# An antibody Fv against the putative dimethylsulfoniopropionate lyase DddL

The target, DddL from Cereibacter sphaeroides: MHSLSERVEQLRLNDCPDWLYLLHEFDALYRQGSDGGSRPIRTHRKRVRDSLALIVEANPAVNDRPPEVKPVTAHLGRALDLGERGAVQGMSRALARVAGRLTWEYGYEKVPKALARKYAYCEILGPRGPICAERLILGFVLFAPSTTYPQHSHKDIEESYISVAGAWSENDAAVHAPGSLILNRPGLEHRITTGDLSPCLLAYAWTGSEERLNQPGMKLSSPRKARIEKGI

The starting Fv, with heavy (HC) and light (LC) chains each numbered sequentially: VH: EVQLVQSGAEVKKPGESLKISCKASGYSFTSYWINWVRQMPGKGLEWMGRIYPGDSDTNYAGKFKDQVTISADKSISTAYLQWSSLKASDTAMYYCARLYDSWGYFDYWGQGTLVTVSS VL: DIQMTQSPSSLSASVGDRVTITCRASQDISNYLNWYQQKPGKAPKLLIYDASNLETGVPSRFSGSGSGTDFTFTISSLQPEDIATYYCQQYDNRPYTFGQGTKVEIK

This is the structural model for those sequences.
């Protein structure tokens, strides 16, 4: 007769005050800037906040991932320092408390070498964890100075970026200040360009159907083309 | 102003083909899903499927898969619902509806197309 | 497929009455549930999205609540123009599915 497997105590969000604090800063970040803005932006902010509130209330599982760094993560300390002096300093402090536990990765199966040195992302909440969720993905993208990153639009997903630190522009338009939200809507081309003096740290959120967010091989910032520029 | 205007009522016999249309205006046709919803006489609403006109990606509810064809012509901002061989059980009201932005709820509906199939 | 079960199938109430309709999903759908109103001969009209959010231009007597599997739609004070069939609809997973409908009539 074989012994049954031991029950394993599942780590949960309420046991993880630093993760919970980070999620409270995400809620605060998406609460900011409630003005007479466009209906799509107001709807998206509300969806992120409502979904996050439901997830937090459910006390989800937390499955820690092995920490992982990428070349760009050498900039993380400076990005957090810049963020602490800016409009969203609470987020920078919350992220700093878990910085050593982050799993930095690439959004593509095959990443151009030039881009691989200039960006990475980490998921905080989502299907891959560490905070488990099926109907919301939250995380951060870190860019080196002087980075051009092509984005994809998604037909079943709403995606937003909010600057935590550093300067960036979308599609070579006006520079966005920390705290500004950009909604990546279906059918629009998006290109992120960062300033040449400092790194850029963005918070991101994806809302969409559970089916889309949980698909195998699903990647954040799926490439429209896995190229920074023609001469790569 | 967003509008979805459907083709007129149809009276058909079993075995005939039919293609009904949903013409969109007032928004970027290629950037929103168009859904088809059936309502049989005296019955509730049934989602049949949808198309993303920008790339022709389609999804069907299982009971309608291989029973109908959903298509779009982006040059004239028109979505279609098509049968190769109608059955009497296809007698229903058919609505097209736009999915709000990228995901959510049906914010604009066509006026409906009544299809009557009888021998 | 996610089954949506509405209750009751029909009801009759007086003007000014509080009307409550329930909708149960066969699995957890978070708050990804909408309520539509359909008057005879007309296309459905969105009233409530994401369980509790009132669509622009919808009177405040309409409300919705719930999450997970159990949802409630309420008309706080029924009016003559509220005679219609009401449908819940989930959009958490395809196929998107509707409840069978609740017909509301005036006594």
């Amino acid at each position: 007769m074989h012994s049954l497997s031991e029950r394993v105590e599942q780590l949960r969000l309420n046991d993880c005050p630093d993760w919970l604090y980070l999620l409270h800063e995400f809620d605060a970040l998406y609460r900011q800037g409630s003005d007479g803005g466009s209906r799509p932006i107001r709807t998206h902010r509300k969806r992120v906040r409502d979904s996050l509130a439901l997830i937090v209330e459910a006390n989800p599982a937390v499955n820690d991932r092995p920490p992982e760094v990428k070349p760009v993560t050498a900039h993380l300390g400076r990005a957090l320092d810049l963020g602490e002096r800016g409009a969203v300093q609470g987020m920078s402090r919350a992220l700093a408390r878990v910085a050593g536990r982050l799993t930095w990765e690439y959004g593509y199966e095959k990443v151009p070498k030039a881009l691989a040195r200039k960006y990475a992302y980490c998921e905080i909440l989502g299907p891959r964890g560490p905070i488990c969720a099926e109907r919301l993905i939250l995380g951060f993208v870190l860019f080196a100075p002087s980075t051009t990153y092509p984005q994809h639009s998604h037909k079943d997903i709403e995606e937003s970026y909010i600057s935590v630190a550093g300067a960036w522009s979308e599609n070579d338009a006006a520079v966005h200040a920390p705290g500004s939200l950009i909604l990546n809507r279906p059918g629009l081309e998006h290109r992120i360009t960062t300033g040449d003096l400092s790194p850029c740290l963005l918070a991101y959120a994806w809302t969409g159907s559970e089916e889309r967010l949980n698909q195998p091989g699903m990647k954040l910032s799926s490439p429209r083309k896995a190229r920074i520029e023609k001469g790569i | 102003e967003v509008q979805l205007v459907q083709s007129g009522a149809e009276v058909k016999k079993p075995g005939e083909s039919l293609k009904i249309s949903c013409k969109a205006s007032g928004y970027s046709f290629t950037s929103y899903w168009i859904n088809w919803v059936r309502q049989m006489p005296g019955k509730g609403l049934e989602w049949m499927g949808r198309i993303y006109p920008g790339d022709s990606d389609t999804n069907y509810a299982g009971k309608f898969k291989d029973q109908v064809t959903i298509s779009a012509d982006k040059s004239i901002s028109t979505a279609y619902l098509q049968w190769s061989s109608l059955k009497a059980s296809d007698t229903a009201m058919y609505y097209c509806a736009r999915l709000y932005d990228s995901w959510g709820y049906f914010d604009y509906w066509g006026q409906g197309t009544l299809v009557t199939v009888s021998s | 497929d996610i089954q949506m079960t509405q209750s009751p199938s029909s009801l009759s109430a007086s003007v000014g009455d509080r009307v409550t309709i329930t909708c149960r999903a066969s699995q957890d759908i978070s708050n990804y549930l909408n309520w539509y109103q359909q008057k005879p001969g007309k296309a459905p009209k969105l009233l409530i999205y994401d369980a509790s959010n009132l669509e622009t231009g919808v009177p405040s007597r309409f409300s919705g609540s719930g999450s997970g599997t159990d949802f409630t739609f309420t008309i706080s004070s029924l009016q003559p123009e509220d005679i219609a069939t009401y449908y819940c609809q989930q959009y958490d997973n395809r196929p998107y599915t509707f409840g069978q409908g609740t017909k509301v009539e005036i006594k």

All structures and binding outcomes here are computed predictions rather than measurements.

## HC S102T + LC R94L + LC Y96L

If this triple mutant is tested, it should come out behind the starting sequence, which remains the working design. Originally, HC S102 rests against target P186, LC R94 forms a salt bridge with target E211, and LC Y96 has no steady contact. Leucine cannot keep that bridge, but the mutant has no reliable modeled pose, and no single change can be blamed.

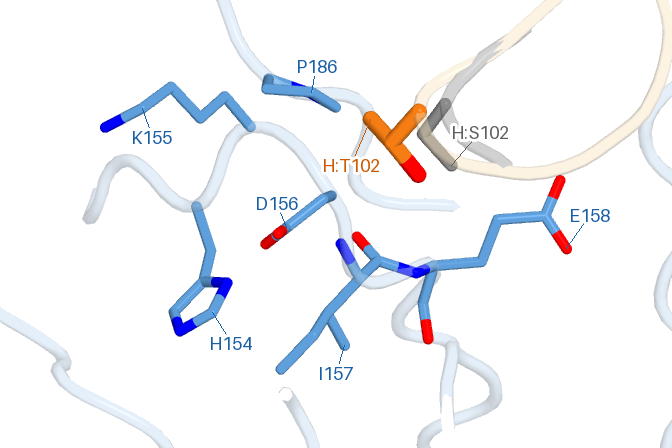
HC S102T near target H154, K155, D156 and P186, with the old side chain gray, the new one orange and target residues blue. Throughout, dashed lines are the polar contacts of just the one model drawn; some don't hold up in repeat predictions, and the text doesn't count them.

## HC S102Y

Modeling suggests that HC S102Y loosens binding relative to the working design. Serine fits against target P186, whereas with tyrosine the Fv cannot be placed confidently. The rigid ring may be too bulky for this spot in CDR-H3, and serine stays.

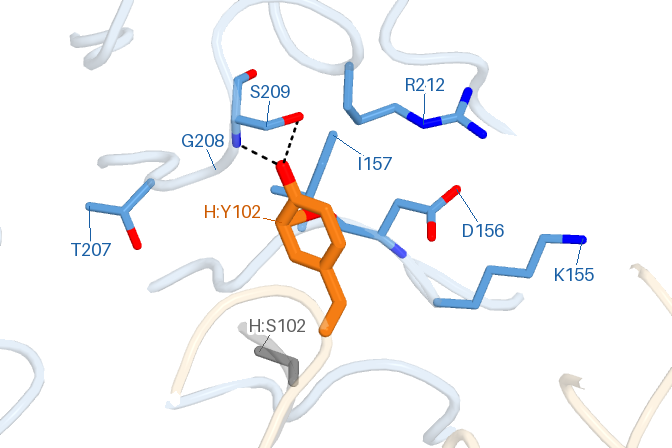
HC S102Y near target K155, D156, G208 and R212.

## HC Y100W + HC W103Q + LC N53Q

Given these three changes, the mutant is expected to fall short of the working design, and it is dropped. Beforehand, HC Y100 hydrogen-bonds to target T43, LC N53 to target K46, and HC W103 lies across target T207, G208 and S209. Losing that broad indole surface is a plausible cause, though it is not isolated and the new pose is uncertain.

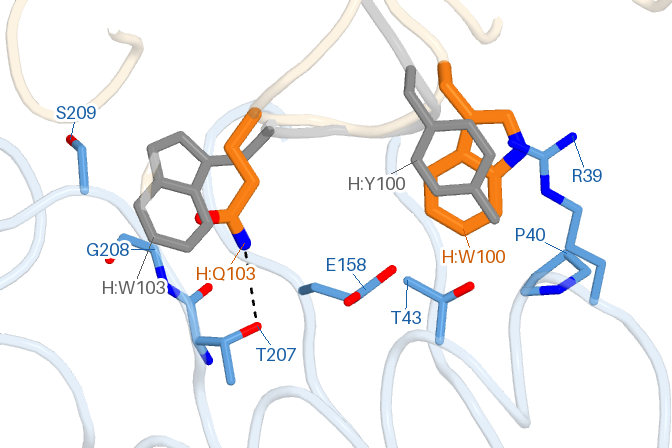
HC W103Q + HC Y100W near target P40, T43, G208 and S209.

## HC D101S + HC S102Q + LC S30Y + LC N31Y + LC N53R

The prediction for these five changes is a large gain in affinity, and the mutant becomes the working design.

In CDR-L1, LC S30 touches only target R135 and LC N31 only target L54. Their replacements reach further: LC Y30 adds target L54 and I55, while LC Y31 covers target R47, D50, S51 and L54, hydrogen-bonding to S51 and the R47 backbone. Tyrosine's ring and hydroxyl plausibly suit this partly hydrophobic, partly polar helix.

HC S101 gives up the salt bridge to target R185 but replaces a like-charge encounter with target E158 by a hydrogen bond. HC Q102 spreads from target P186 onto H154 through I157. LC R53 still touches target K46 but loses the hydrogen bond. The credit cannot be divided among these changes.

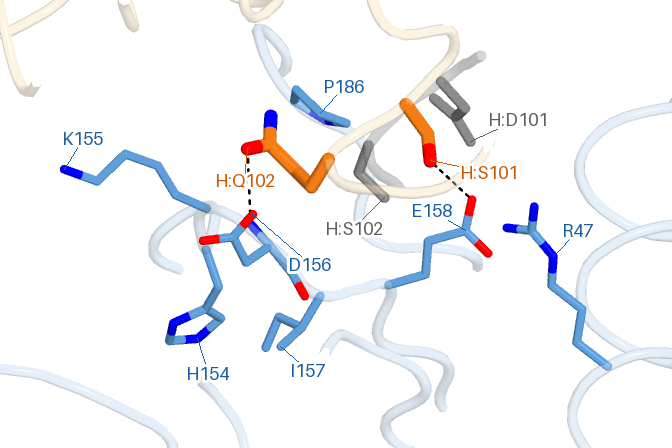
HC S102Q + HC D101S near target H154, D156, E158 and P186.

## HC D57F + HC Y105E + LC Y31D + LC D92E

Once these changes are made, binding is expected to decrease sharply, so the working design stands. HC F57 cannot keep the salt bridge to target K155, and LC D31 puts an acid where a ring lay against target D50 and L54. HC Y105 only grazes target R39 and R47, while LC E92 retains the charge that pairs with target R135. The lost bridge and lost LC ring seem the likeliest causes, but no trustworthy pose confirms this.

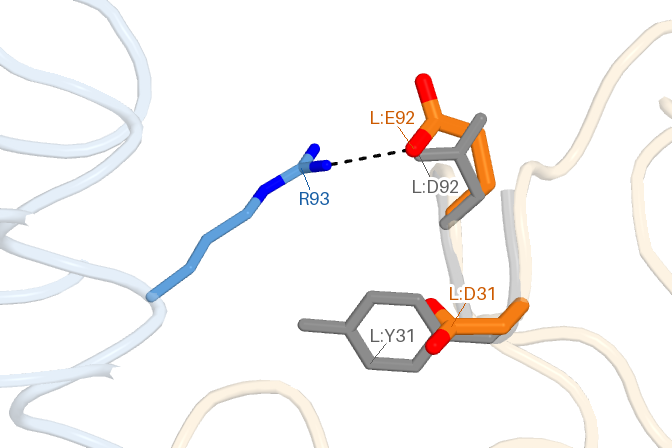
LC Y31D + LC D92E with target R93, the old binder laid onto the new pose.

## HC R98K + HC S101D + HC Q102N + LC Y30W + LC Y96W

If this mutant is tested, it should come out ahead of the working design, and all five changes carry forward. HC D101 recovers its salt bridge to target R185 and touches P186, although it again sits near acidic E158. The shorter HC N102 withdraws to target P186 alone. LC W30 adds target S51 to the tyrosine's contacts, as might be expected of a larger ring system. Neither HC 98 nor LC 96 has a steady target contact before or after, so any contribution from them is unexplained.

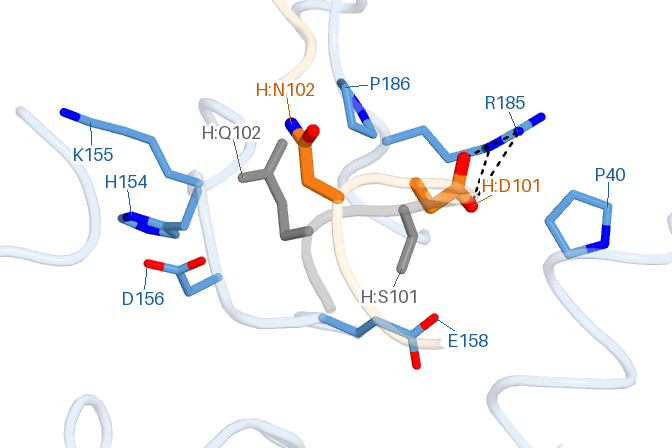
HC Q102N + HC S101D near target E158, R185 and P186.

## HC D101F

The modeled complex suggests that HC D101F leaves binding essentially unchanged, and aspartate stays. Phenylalanine removes both the salt bridge to target R185 and the repulsion from E158, instead nestling among those two residues and target P40, L183 and P186. Packing appears to substitute for charge pairing here.

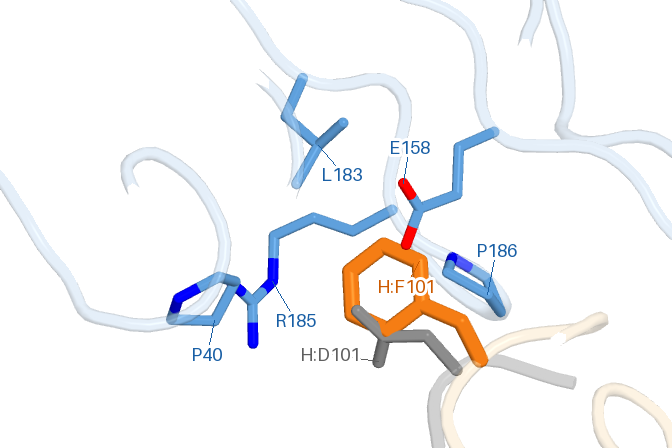
HC D101F among target P40, E158, L183, R185 and P186.

## HC K98R + LC R53N

Given these two reversions, the mutant is expected to equal the working design, which is retained. HC 98 lacks a steady contact with either side chain, and LC N53 touches target K46 as the arginine does. Neither swap seems important, although LC T56 gains a hydrogen bond to target R39.

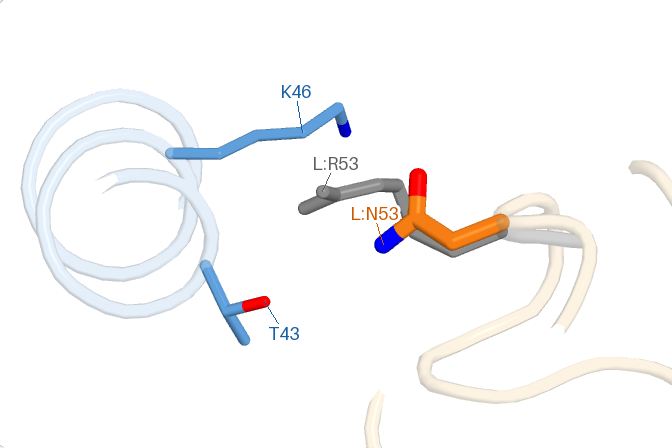
LC R53N beside target T43 and K46.

## HC Y100W + LC D92N

The prediction for this pair is probably no real difference in affinity, and it is not adopted. HC W100 extends the tyrosine's contact with target P40 to T43 and R47. LC N92 trades the salt bridge to target R135 for a hydrogen bond while escaping the like charge of target E210. Gains and losses may roughly cancel.

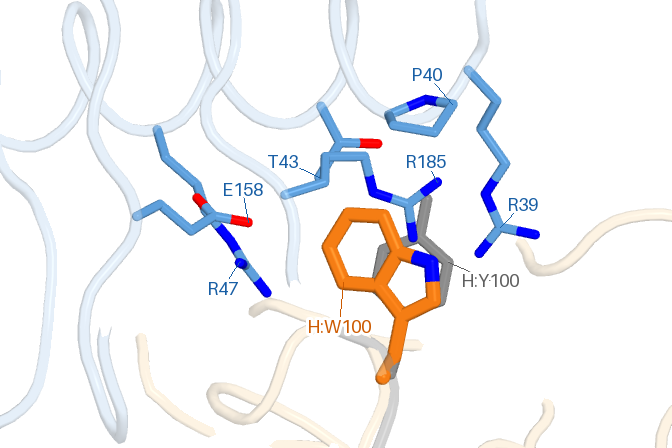
HC Y100W near target R39, P40, T43 and R47.

## HC Y100W + LC S52D + LC R53N

Once these three changes are combined, binding is expected to increase, and the mutant becomes the working design. Where LC S52 has no steady contact, D52 forms a salt bridge with target K46. LC N53 keeps touching that lysine without placing a positive charge beside it, and HC W100 adds target R39 to its P40 contact.

The other two changes each appear in earlier mutants with level outcomes, which points to the new salt bridge as the likely contributor. However, LC S52D is never tried alone.

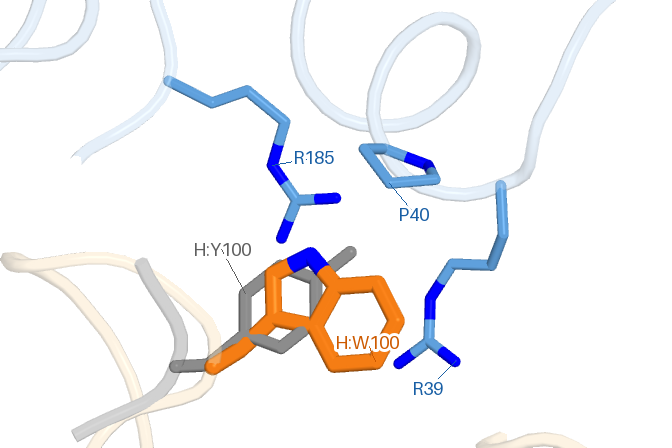
HC Y100W near target R39, P40 and R185.

## HC N102A

If HC N102A is tested, it should come out behind the working design, so asparagine stays. Alanine loses the contact with target P186 and instead bonds to target R47 through its backbone. HC S31 also leaves target P186, and HC W100 leaves target P40, suggesting a wider shift in how the heavy chain sits.

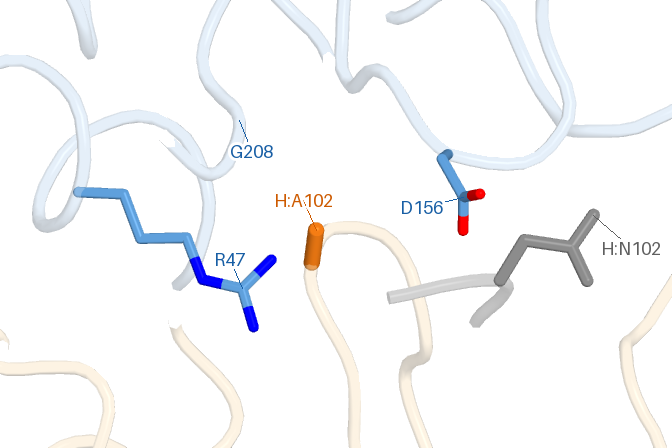
HC N102A near target R47, D156 and G208, the old binder laid onto the new pose.

## HC G104S

The modeled complex suggests that HC G104S does not appreciably change binding, and glycine is kept. Glycine only brushes target R47, whereas serine hydrogen-bonds to it. Other polar contacts appear, but HC S31 and HC Y32 lose their packing against target P186, as does HC W33 against target D156. These losses may offset the new bonds.

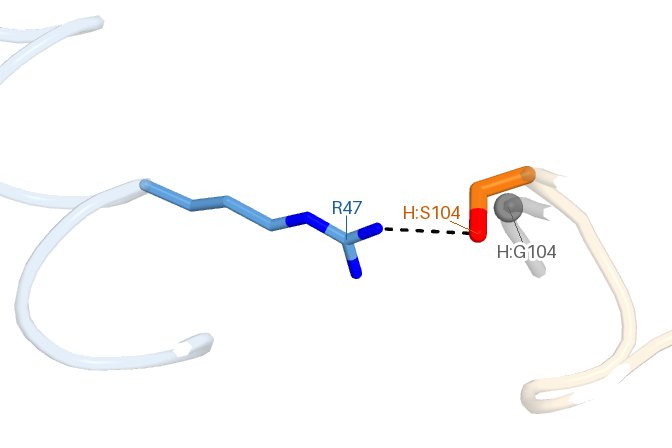
HC G104S beside target R47.

## HC Y32E + LC Y32E

Given these two glutamates, the mutant is expected to fall far short of the working design and is discarded. HC E32 loses the tyrosine's contact with target P186 and finds no steady partner. LC E32 replaces light contacts with target S51, R135 and G208 by a salt bridge to R135. That bridge apparently cannot repay the loss of the rings or the cost of drawing charges out of water, though the two changes are not separated.

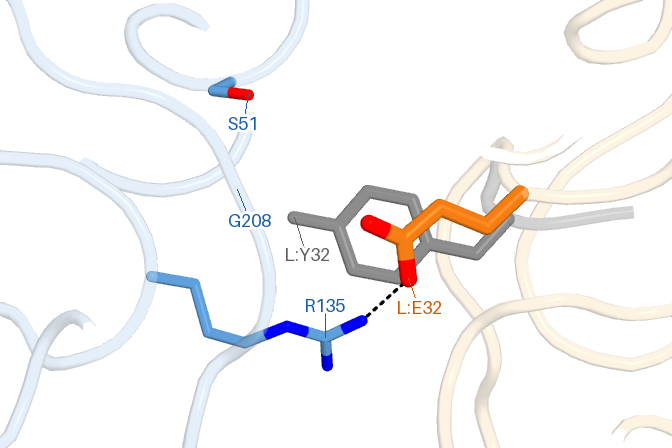
LC Y32E near target S51, R135 and G208.

## HC N102A + HC Y108S

Once HC N102A is joined by HC Y108S, binding is expected to stay level with the working design, and neither is adopted. This time HC A102 keeps the contact with target P186, so that contact may matter more than the asparagine itself. HC 108 has no steady target contact as tyrosine or serine, leaving its apparent compensation unexplained.

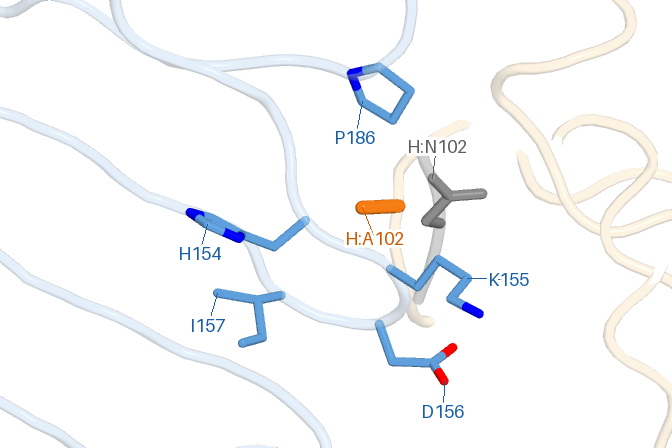
HC N102A near target H154, K155, D156 and P186.

## The final design and what the target favors

The best design overall is the one produced by HC Y100W + LC S52D + LC R53N: VH: EVQLVQSGAEVKKPGESLKISCKASGYSFTSYWINWVRQMPGKGLEWMGRIYPGDSDTNYAGKFKDQVTISADKSISTAYLQWSSLKASDTAMYYCAKLWDNWGYFDYWGQGTLVTVSS VL: DIQMTQSPSSLSASVGDRVTITCRASQDIWYYLNWYQQKPGKAPKLLIYDADNLETGVPSRFSGSGSGTDFTFTISSLQPEDIATYYCQQYDNRPWTFGQGTKVEIK

Relative to the start, it carries HC R98K + HC Y100W + HC S102N and LC S30W + LC N31Y + LC S52D + LC Y96W. It is predicted to bind far better, with a confidently modeled interface.

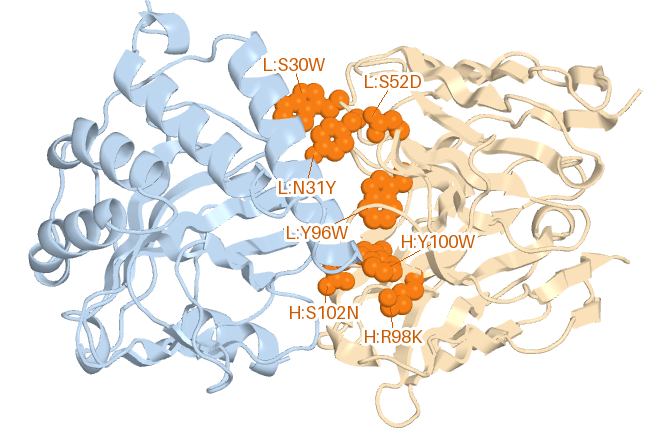
The whole final complex, target pale blue and binder pale orange, with side chains that differ from the start as orange spheres.

The predictions favor aromatic side chains at LC 30 and 31, covering the target helix from R47 to I55, and retention of HC W103 against target G208 and S209. They also favor acids facing the target's bases: HC D55 and D57 at target K155, LC D50 at target R47, LC D52 at target K46, and LC E55 at target R39. In return, HC W33 and HC R50 engage target D156, and LC R94 pairs with target E211.

HC 101 accepts either aspartate or phenylalanine, and HC 100 either tyrosine or tryptophan. At HC 102, the predictions favor keeping contact with target P186, as asparagine does. They disfavor tyrosine there, glutamates replacing both Y32 rings, and combinations that strip away LC Y31 or HC W103. An added hydrogen bond or salt bridge seems to promise little when existing packing is lost along with it.